# Designing a nanobody against a DUF503 protein

The DUF503 domain-containing protein from Dehalococcoides poses a problem of mixed chemistry. At this site a helix lies beside a strand, and hydrophobic side chains sit among charged ones. A binder must cover the oily surfaces without stripping water from polar groups and leaving them unpartnered.

Target sequence: MSLHAGILKLWLDLPENTSLKGKRQIIQPLIRQLQNRFNLSVAEAEEMDRWKTAVIGISCISNSAVVADQLLNKVLAFVTDGGFDVVIRDFQIEIMAV

Starting nanobody (VHH, 117 residues): EVQLVESGGGLVQPGGSLTLSCAASGFTFSSYLMAWYRQAPGKKRELVAFITTRGSTNYMDSVKGRFTISRDNAKNSVYLQMNSLRAEDTAVYYCAAKSSGSGRTSWGQGTLVTVSS

Folding the sequences together gives this model.
């Protein structure tokens, strides 16, 4: 049984945001809830200077590729359904043996 | 005014198939994340599947492999193909649209799917 890393890259639109300060107020709570609810590593990257978009990287480790994939799909559902002021523009999931 | 109108619900036997459609109007359809939710009697509404503006799809675990969400931006429509239907799929199915421009969710009126022998 091998170790698997699951990686989710998430491109978000922040349709009502009008400042970098406002972006932080939307994205920081989202990151905290992802970390707390799902016990994931989460970081913002790319497009840091954009008001209306954000890119979030998410990772997990599991001894099951299926479990990693299921977890990342639940994260996507949570972001979509969770009442955050974001809209998912696109995402990528990769599961890899490490 | 955003309008979403579902159709295609009905009575179907276990193992059967059904295609739900949602016709959208009153907005720029290609700029919306589109989703299907369902609500069974006595249960909370749950997210079934969504499709992003770029075409990436996500499914709840219990329907993955059986349901397929798709969109046709030229027809302002989103679809849910449901295969291998089970009794637990019985619910009112709702189309939802979430605008990247406003972040607000718009809802259709729902279409009933009953899976029963």
């Amino acid at each position: 049984m091998s170790l698997h890393a699951g990686i989710l890259k998430l491109w978000l639109d922040l349709p009502e945001n009008t400042s970098l300060k406002g972006k932080r107020q939307i994205i920081q709570p989202l990151i905290r809830q992802l970390q707390n609810r799902f016990n994931l590593s989460v970081a913002e990257a790319e497009e840091m200077d954009r008001w209306k978009t954000a890119v979030i990287g998410i990772s997990c480790i599991s001894n099951s590729a299926v479990v990693a994939d299921q977890l990342l799909n639940k994260v996507l559902a949570f972001v979509t359904d969770g009442g955050f002021d974001v809209v998912i523009r696109d995402f990528q999931i990769e599961i890899m043996a490490v | 005014e955003v309008q979403l109108v579902e159709s295609g619900g009905g009575l179907v036997q276990p193992g059967g198939s059904l295609t739900l459609s949602c016709a959208a109007s009153g907005f720029t359809f290609s700029s919306y994340l589109m989703a299907w939710y369902r609500q069974a009697p006595g249960k909370k509404r749950e997210l079934v599947a969504f499709i992003t503006t770029r075409g990436s799809t996500n499914y709840m675990d219990s329907v993955k492999g059986r349901f397929t969400i798709s969109r046709d931006n030229a027809k302002n429509s989103v679809y849910l193909q449901m295969n291998s239907l089970r009794a637990e799929d019985t619910a009112v199915y709702y189309c939802a649209a979430k605008s990247s421009g406003s972040g607000r969710t718009s809802w259709g009126q729902g279409t009933l799917v009953t899976v029963s022998s």

All structures and binding outcomes here are computational estimates, and none has been measured. Numbering is sequential along each chain and follows no antibody scheme.

Initially, the nanobody meets the target through its three binding loops, CDR1 to CDR3, and part of its framework. Each design is made from the baseline, the best design so far, and only a predicted improvement is carried forward.

1. Problem: What is the impact on binding of T to D at position 52 with S to Y at position 102? Solution: Predicted binding strength falls sharply. In the baseline, T52 in CDR2 rests against target R89 and F91, while S102 in CDR3 grazes target P15 and E16. The mutant cannot be placed reliably. Burying a charge beside an aromatic ring may be costly, but neither mutation is tested alone.

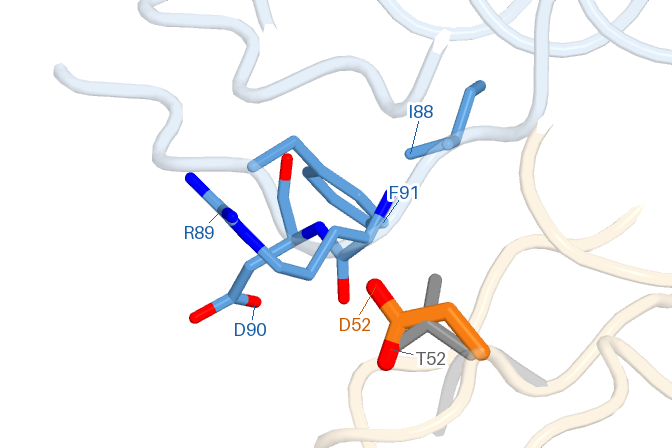
T to D at position 52, overlaid on the earlier pose, with the old side chain gray, the new one orange and target I88, R89, D90 and F91 blue. Here and below, any dashes link polar atoms that lie close in one sampled model; a bond that most other predictions lack is treated as absent in the text.

2. Problem: Is G to S at position 101 likely to strengthen binding? Solution: Yes, the prediction improves, and this becomes the baseline. Either residue at this CDR3 position only brushes target P15, although framework D61 gains contact with target Q70. Glycine leaves a backbone very flexible, so serine may steady the loop.

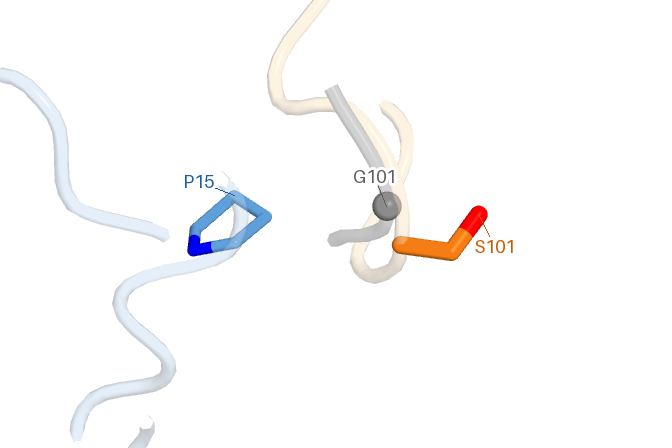
G to S at position 101, beside target P15.

3. Problem: Is it correct to say that S to T at position 56 outperforms the baseline? Solution: No, predicted performance is on par. Both CDR2 residues hydrogen-bond to target D90 and lie against target F91. Threonine preserves the hydroxyl, and its extra methyl group seems to add little, so S56 stays.

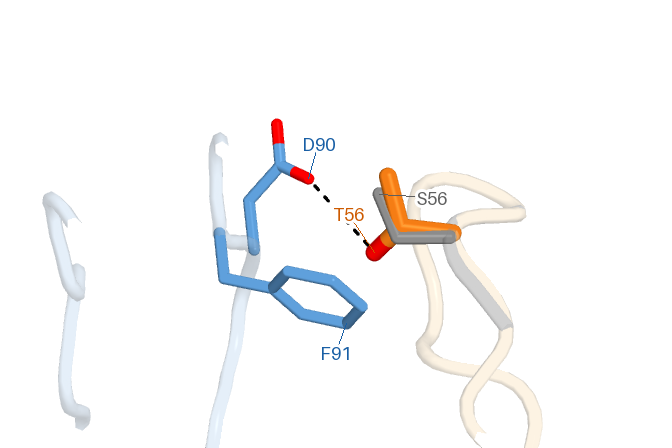
S to T at position 56, with target D90 and F91.

4. Problem: Would S to N at position 100 help or hurt the interaction? Solution: It is predicted to hurt. S100 in CDR3 lightly touches target D13, P15 and V87. The mutant docks differently, with N100 skimming target A65, V66 and D69. Such faint contacts do not explain the move.

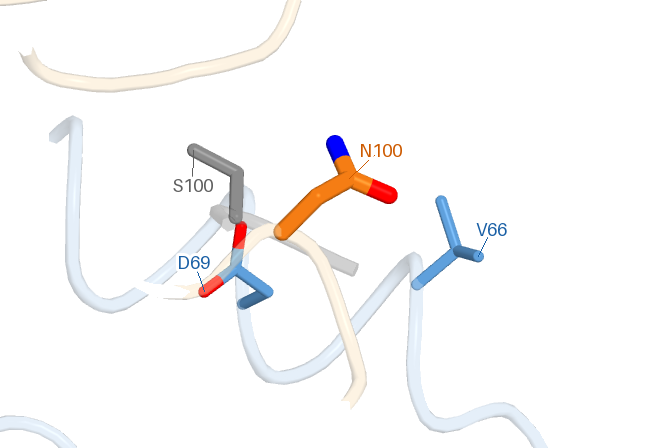
S to N at position 100, with the old binder overlaid on the new pose near target V66 and D69.

5. Problem: Does a design with T to Y at position 52 and T to M at position 57 lose affinity? Solution: Yes, the predicted loss is large. Binder T52 fits against target R89 and F91, while T57, also in CDR2, scarcely reaches that F91. With the larger side chains, no dependable binding arrangement emerges. Crowding at position 52 is plausible, though methionine could share the blame.

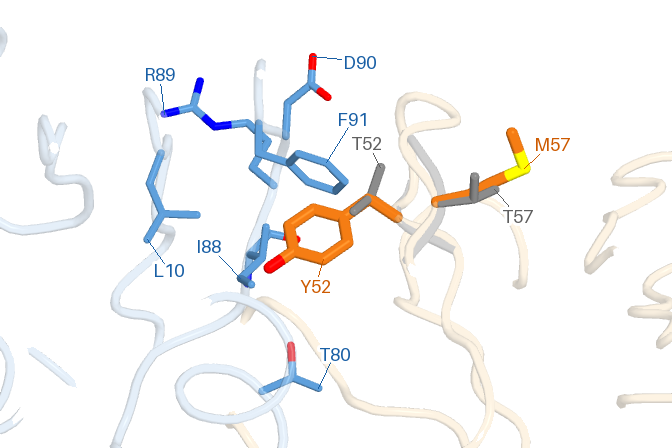
T to Y at position 52 and T to M at position 57, overlaid on the earlier pose near target I88, R89, D90 and F91.

6. Problem: Might K to W at position 98 make this a weaker binder? Solution: Yes, a far weaker one is predicted. K98 in CDR3 hydrogen-bonds to the backbone of target V86 and leans on target V87. W98 instead meets target F91 and I93 in a different pose. A rigid ring probably cannot reproduce lysine's flexible reach to the backbone.

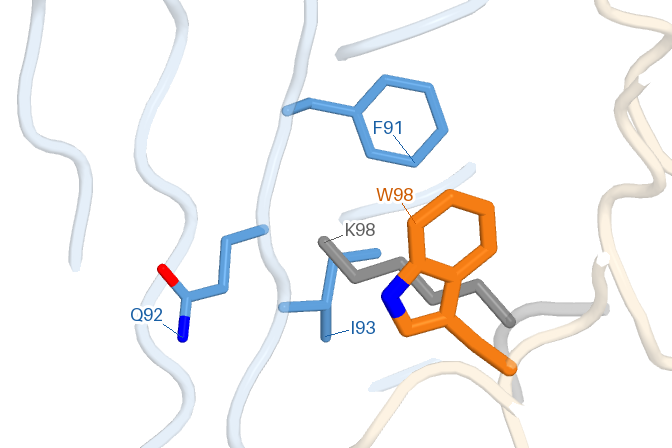
K to W at position 98, with the old binder overlaid on the new pose near target F91, Q92 and I93.

7. Problem: How does F to R at position 50 affect binding strength? Solution: Computed strength drops steeply. F50 in CDR2 nestles among target L76, T80, I88 and F91, bridging helix and strand. With arginine, the model finds no convincing placement, probably because this largely hydrophobic patch offers little compensation for burying a charge.

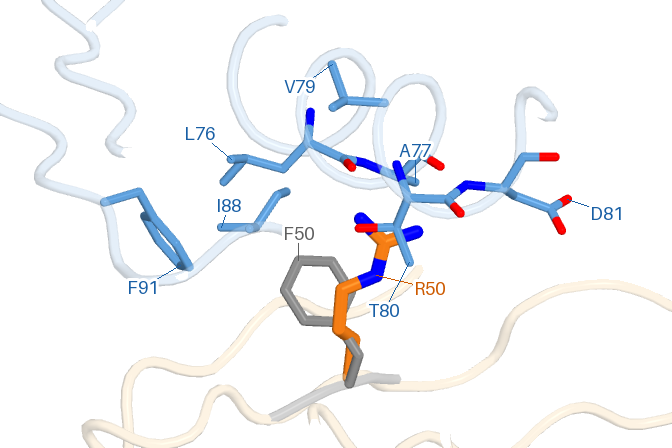
F to R at position 50, overlaid on the earlier pose near target L76, T80, I88 and F91.

8. Problem: Is S to N at position 101 likely to tighten binding? Solution: No, it is expected to weaken it. Binder S101 grazes target P15, whereas N101 ends up just touching target E94 and I95 in another pose. The larger amide may disturb the loop, but the contacts give no clear cause.

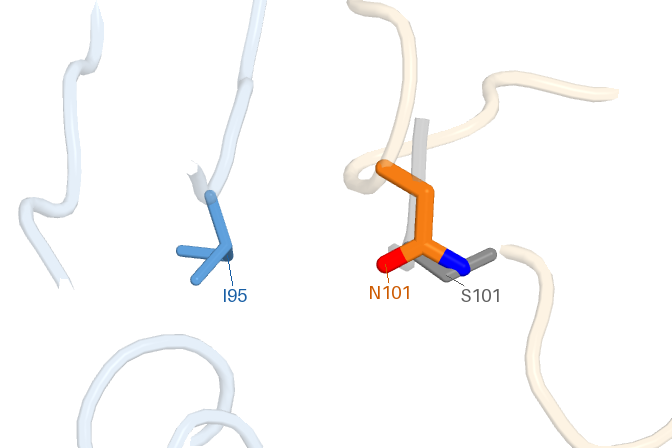
S to N at position 101, with the old binder overlaid on the new pose near target I95.

9. Problem: Is it fair to say that S to A at position 101 beats the baseline? Solution: No, the two are predicted to be about level. Alanine keeps the light touch on target P15. Binder K98 gains a hydrogen bond to the backbone of target T80, while binder D61 loses contact with target Q70. The hydroxyl appears dispensable, though S101 stays.

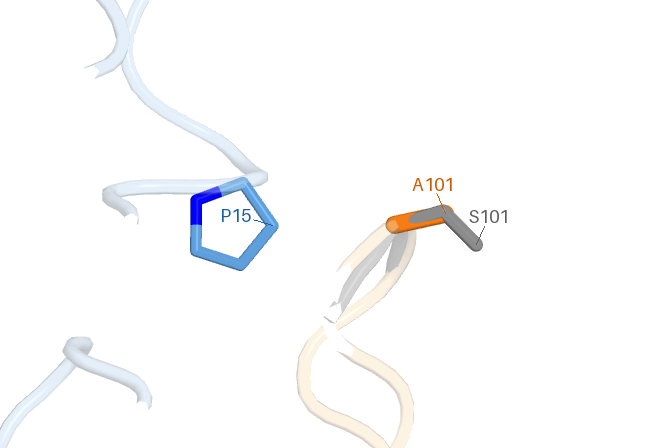
S to A at position 101, beside target P15.

10. Problem: Would S to V at position 100 help or hurt? Solution: Neither, really, according to the prediction. Valine skims target D13, P15 and V87 just as serine does. It is close to asparagine in size, so bulk alone seems unlikely to explain design 4.

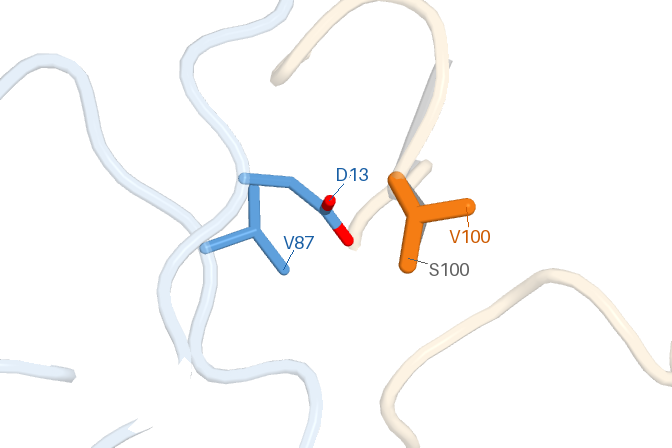
S to V at position 100, with target D13 and V87.

11. Problem: Does S to R at position 102 cost affinity? Solution: Yes, modelled affinity is lost. Serine brushes target P15 and E16, but arginine finds no lasting partner and the pose shifts. Binder L47 leaves target T80, binder N58 loses its hydrogen bond to the backbone of target N73, and the salt bridge from binder D61 to target K74 breaks. A peripheral mutation can apparently unsettle distant contacts.

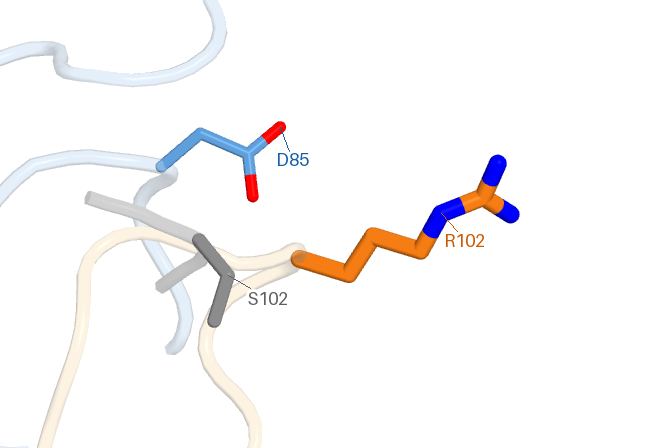
S to R at position 102, with the old binder overlaid on the new pose and target D85 shown.

12. Problem: Could S to I at position 102 make the binder weaker? Solution: Yes, it is predicted to be weaker. Isoleucine gives up the faint contacts with target P15 and E16 and makes no stable new ones. Binder R54 also ends its close approach to the similarly charged target R89, which should be favorable, so the contacts explain little. This loop position may prefer a small polar residue.

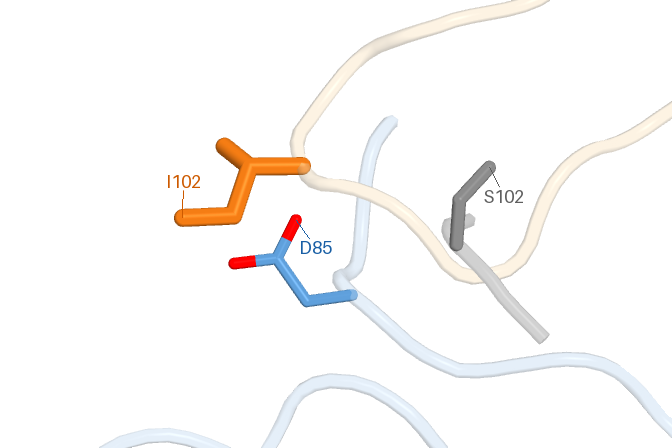
S to I at position 102, with the old binder overlaid on the new pose and target D85 shown.

13. Problem: What does K to R at position 98 do to binding strength? Solution: Predicted strength increases, and R98 joins S101 in the baseline. Arginine keeps the contact with target V87 and the hydrogen bond to the backbone of target V86, and adds one to the backbone of target F84. Its broad guanidinium group can donate to neighboring carbonyls at once, which may explain the gain.

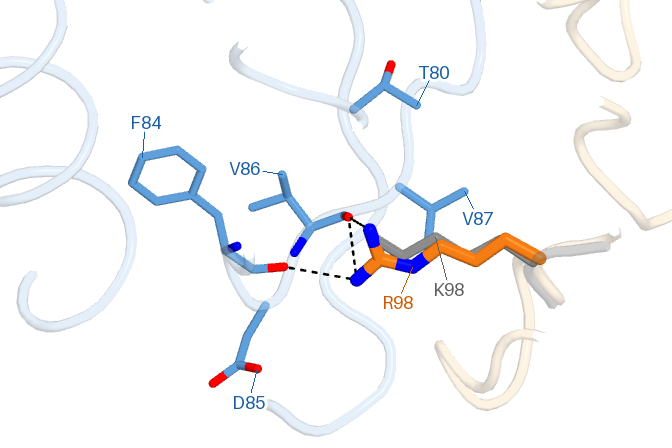
K to R at position 98, with target F84, V86 and V87.

14. Problem: Is R to L at position 98 likely to strengthen binding? Solution: No, predicted binding weakens greatly. Leucine's side chain cannot hydrogen-bond to the backbone of target F84 or V86, and it hardly reaches target V87. Binder R54 and D61 also lose contact with target R89 and Q70, respectively. A hydrophobic group seems a poor substitute for a long donor.

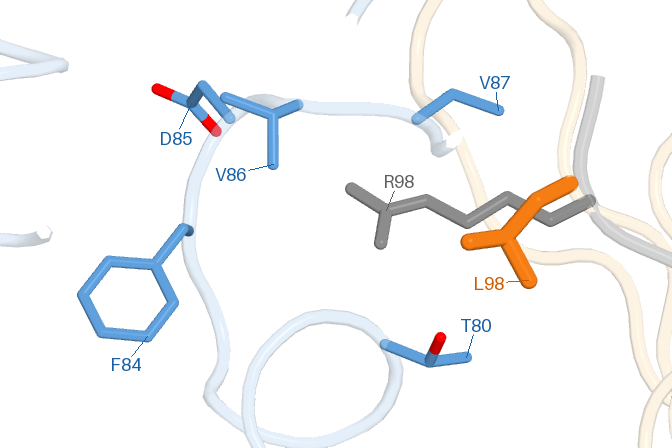
R to L at position 98, with target F84, V86 and V87.

15. Problem: Is it correct to say that S to G at position 101 outperforms the baseline? Solution: No, it is predicted to underperform. Both residues graze target P15, and binder R98 even gains a hydrogen bond to the backbone of target T80. The contacts do not account for the decline, but it agrees with design 2: glycine may leave the loop too mobile.

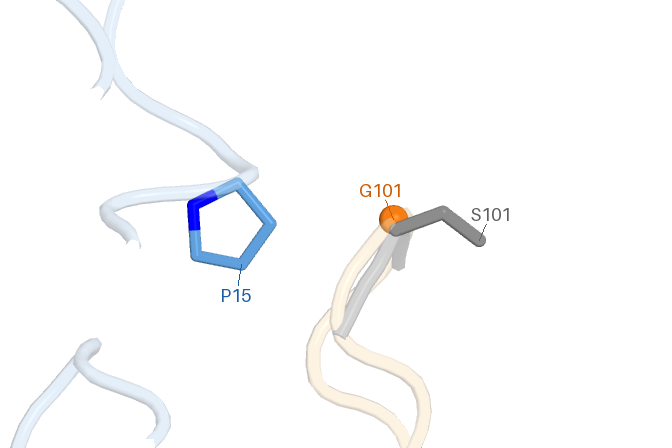
S to G at position 101, beside target P15.

16. Problem: Would T to V at position 53 with N to Y at position 58 help or hurt? Solution: They are predicted to help, and both CDR2 mutations enter the baseline. V53 settles against target R89, which threonine only brushes. N58 hydrogen-bonds to target N73 and touches target L76, whereas Y58 gives up those bonds and lies across target N73, L76 and A77. Binder T52 gains contact with target D90 and binder S100 hydrogen-bonds to target D13, while binder F50 loses target I88. Broader packing may outweigh the losses, but neither mutation can be credited alone.

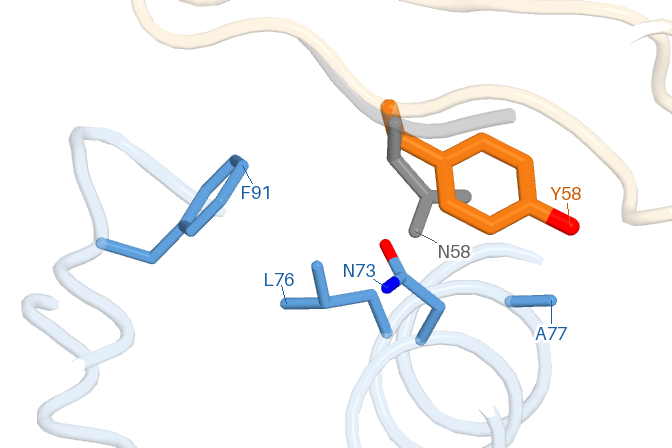
N to Y at position 58, with target N73, L76, A77 and F91.

17. Problem: Does the design with R to V at position 98 lose affinity? Solution: Yes, computed affinity falls. Valine still rests on target V87 but lacks arginine's hydrogen bond to the backbone of target V86. This suggests that packing supplies only part of what the position contributes.

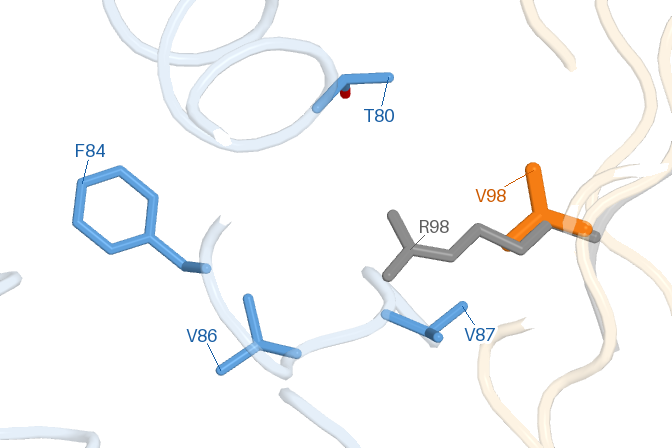
R to V at position 98, with target T80, F84, V86 and V87.

18. Problem: Might R to E at position 98 make this a weaker binder? Solution: Yes, much weaker in the prediction. Arginine engages target V86 and V87, while the glutamate design has no trustworthy pose. A carboxylate cannot donate the hydrogen bond and is probably repelled by the backbone oxygens it would face.

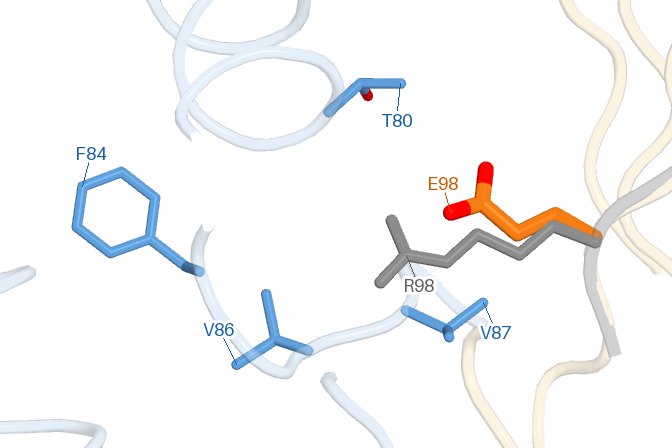
R to E at position 98, overlaid on the earlier pose near target T80, F84, V86 and V87.

The best design overall is design 16, which has a confidently modelled interface and is predicted to bind far better than the start. It carries T to V at position 53, N to Y at position 58, K to R at position 98 and G to S at position 101.

Final sequence: EVQLVESGGGLVQPGGSLTLSCAASGFTFSSYLMAWYRQAPGKKRELVAFITVRGSTYYMDSVKGRFTISRDNAKNSVYLQMNSLRAEDTAVYYCAARSSSSGRTSWGQGTLVTVSS

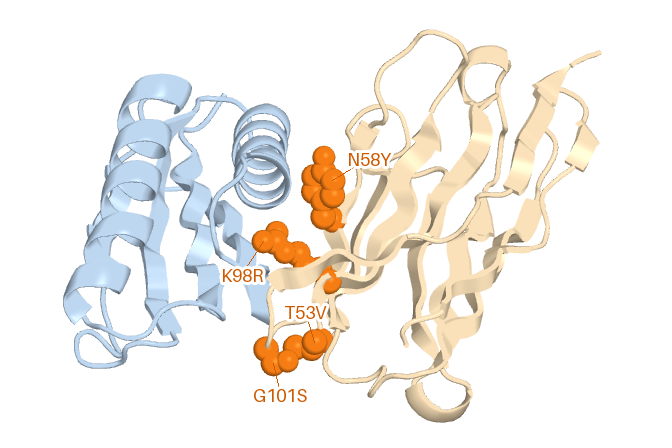
The final complex, with the target pale blue, the binder pale orange and side chains that differ from the start as orange spheres.

What does this target want from a binder? The predictions favor aromatic packing in CDR2, with F50 against target L76, T80 and F91, and Y58 along the helix, introduced together with V53 against target R89. Small hydroxyl residues suit the strand: in the final model, binder T52 hydrogen-bonds to the backbone of target R89, and binder S56 to target D90 and the backbone of target F91. The framework adds contacts not tested by mutation, including Y37 with target D81, L47 along the helix and a salt bridge from K64 to target D69.

In CDR3, the predictions favor a long, positive hydrogen-bond donor at position 98, preferably arginine, to reach the backbone of target V86. They accept serine or valine at 100 and serine or alanine at 101, and prefer serine at 102. They argue against arginine at 50, hydrophobic or acidic residues at 98, asparagine at 100 or 101, glycine at 101 and bulky residues at 102. Replacing binder T52 also looks risky, although that evidence comes only from paired mutations.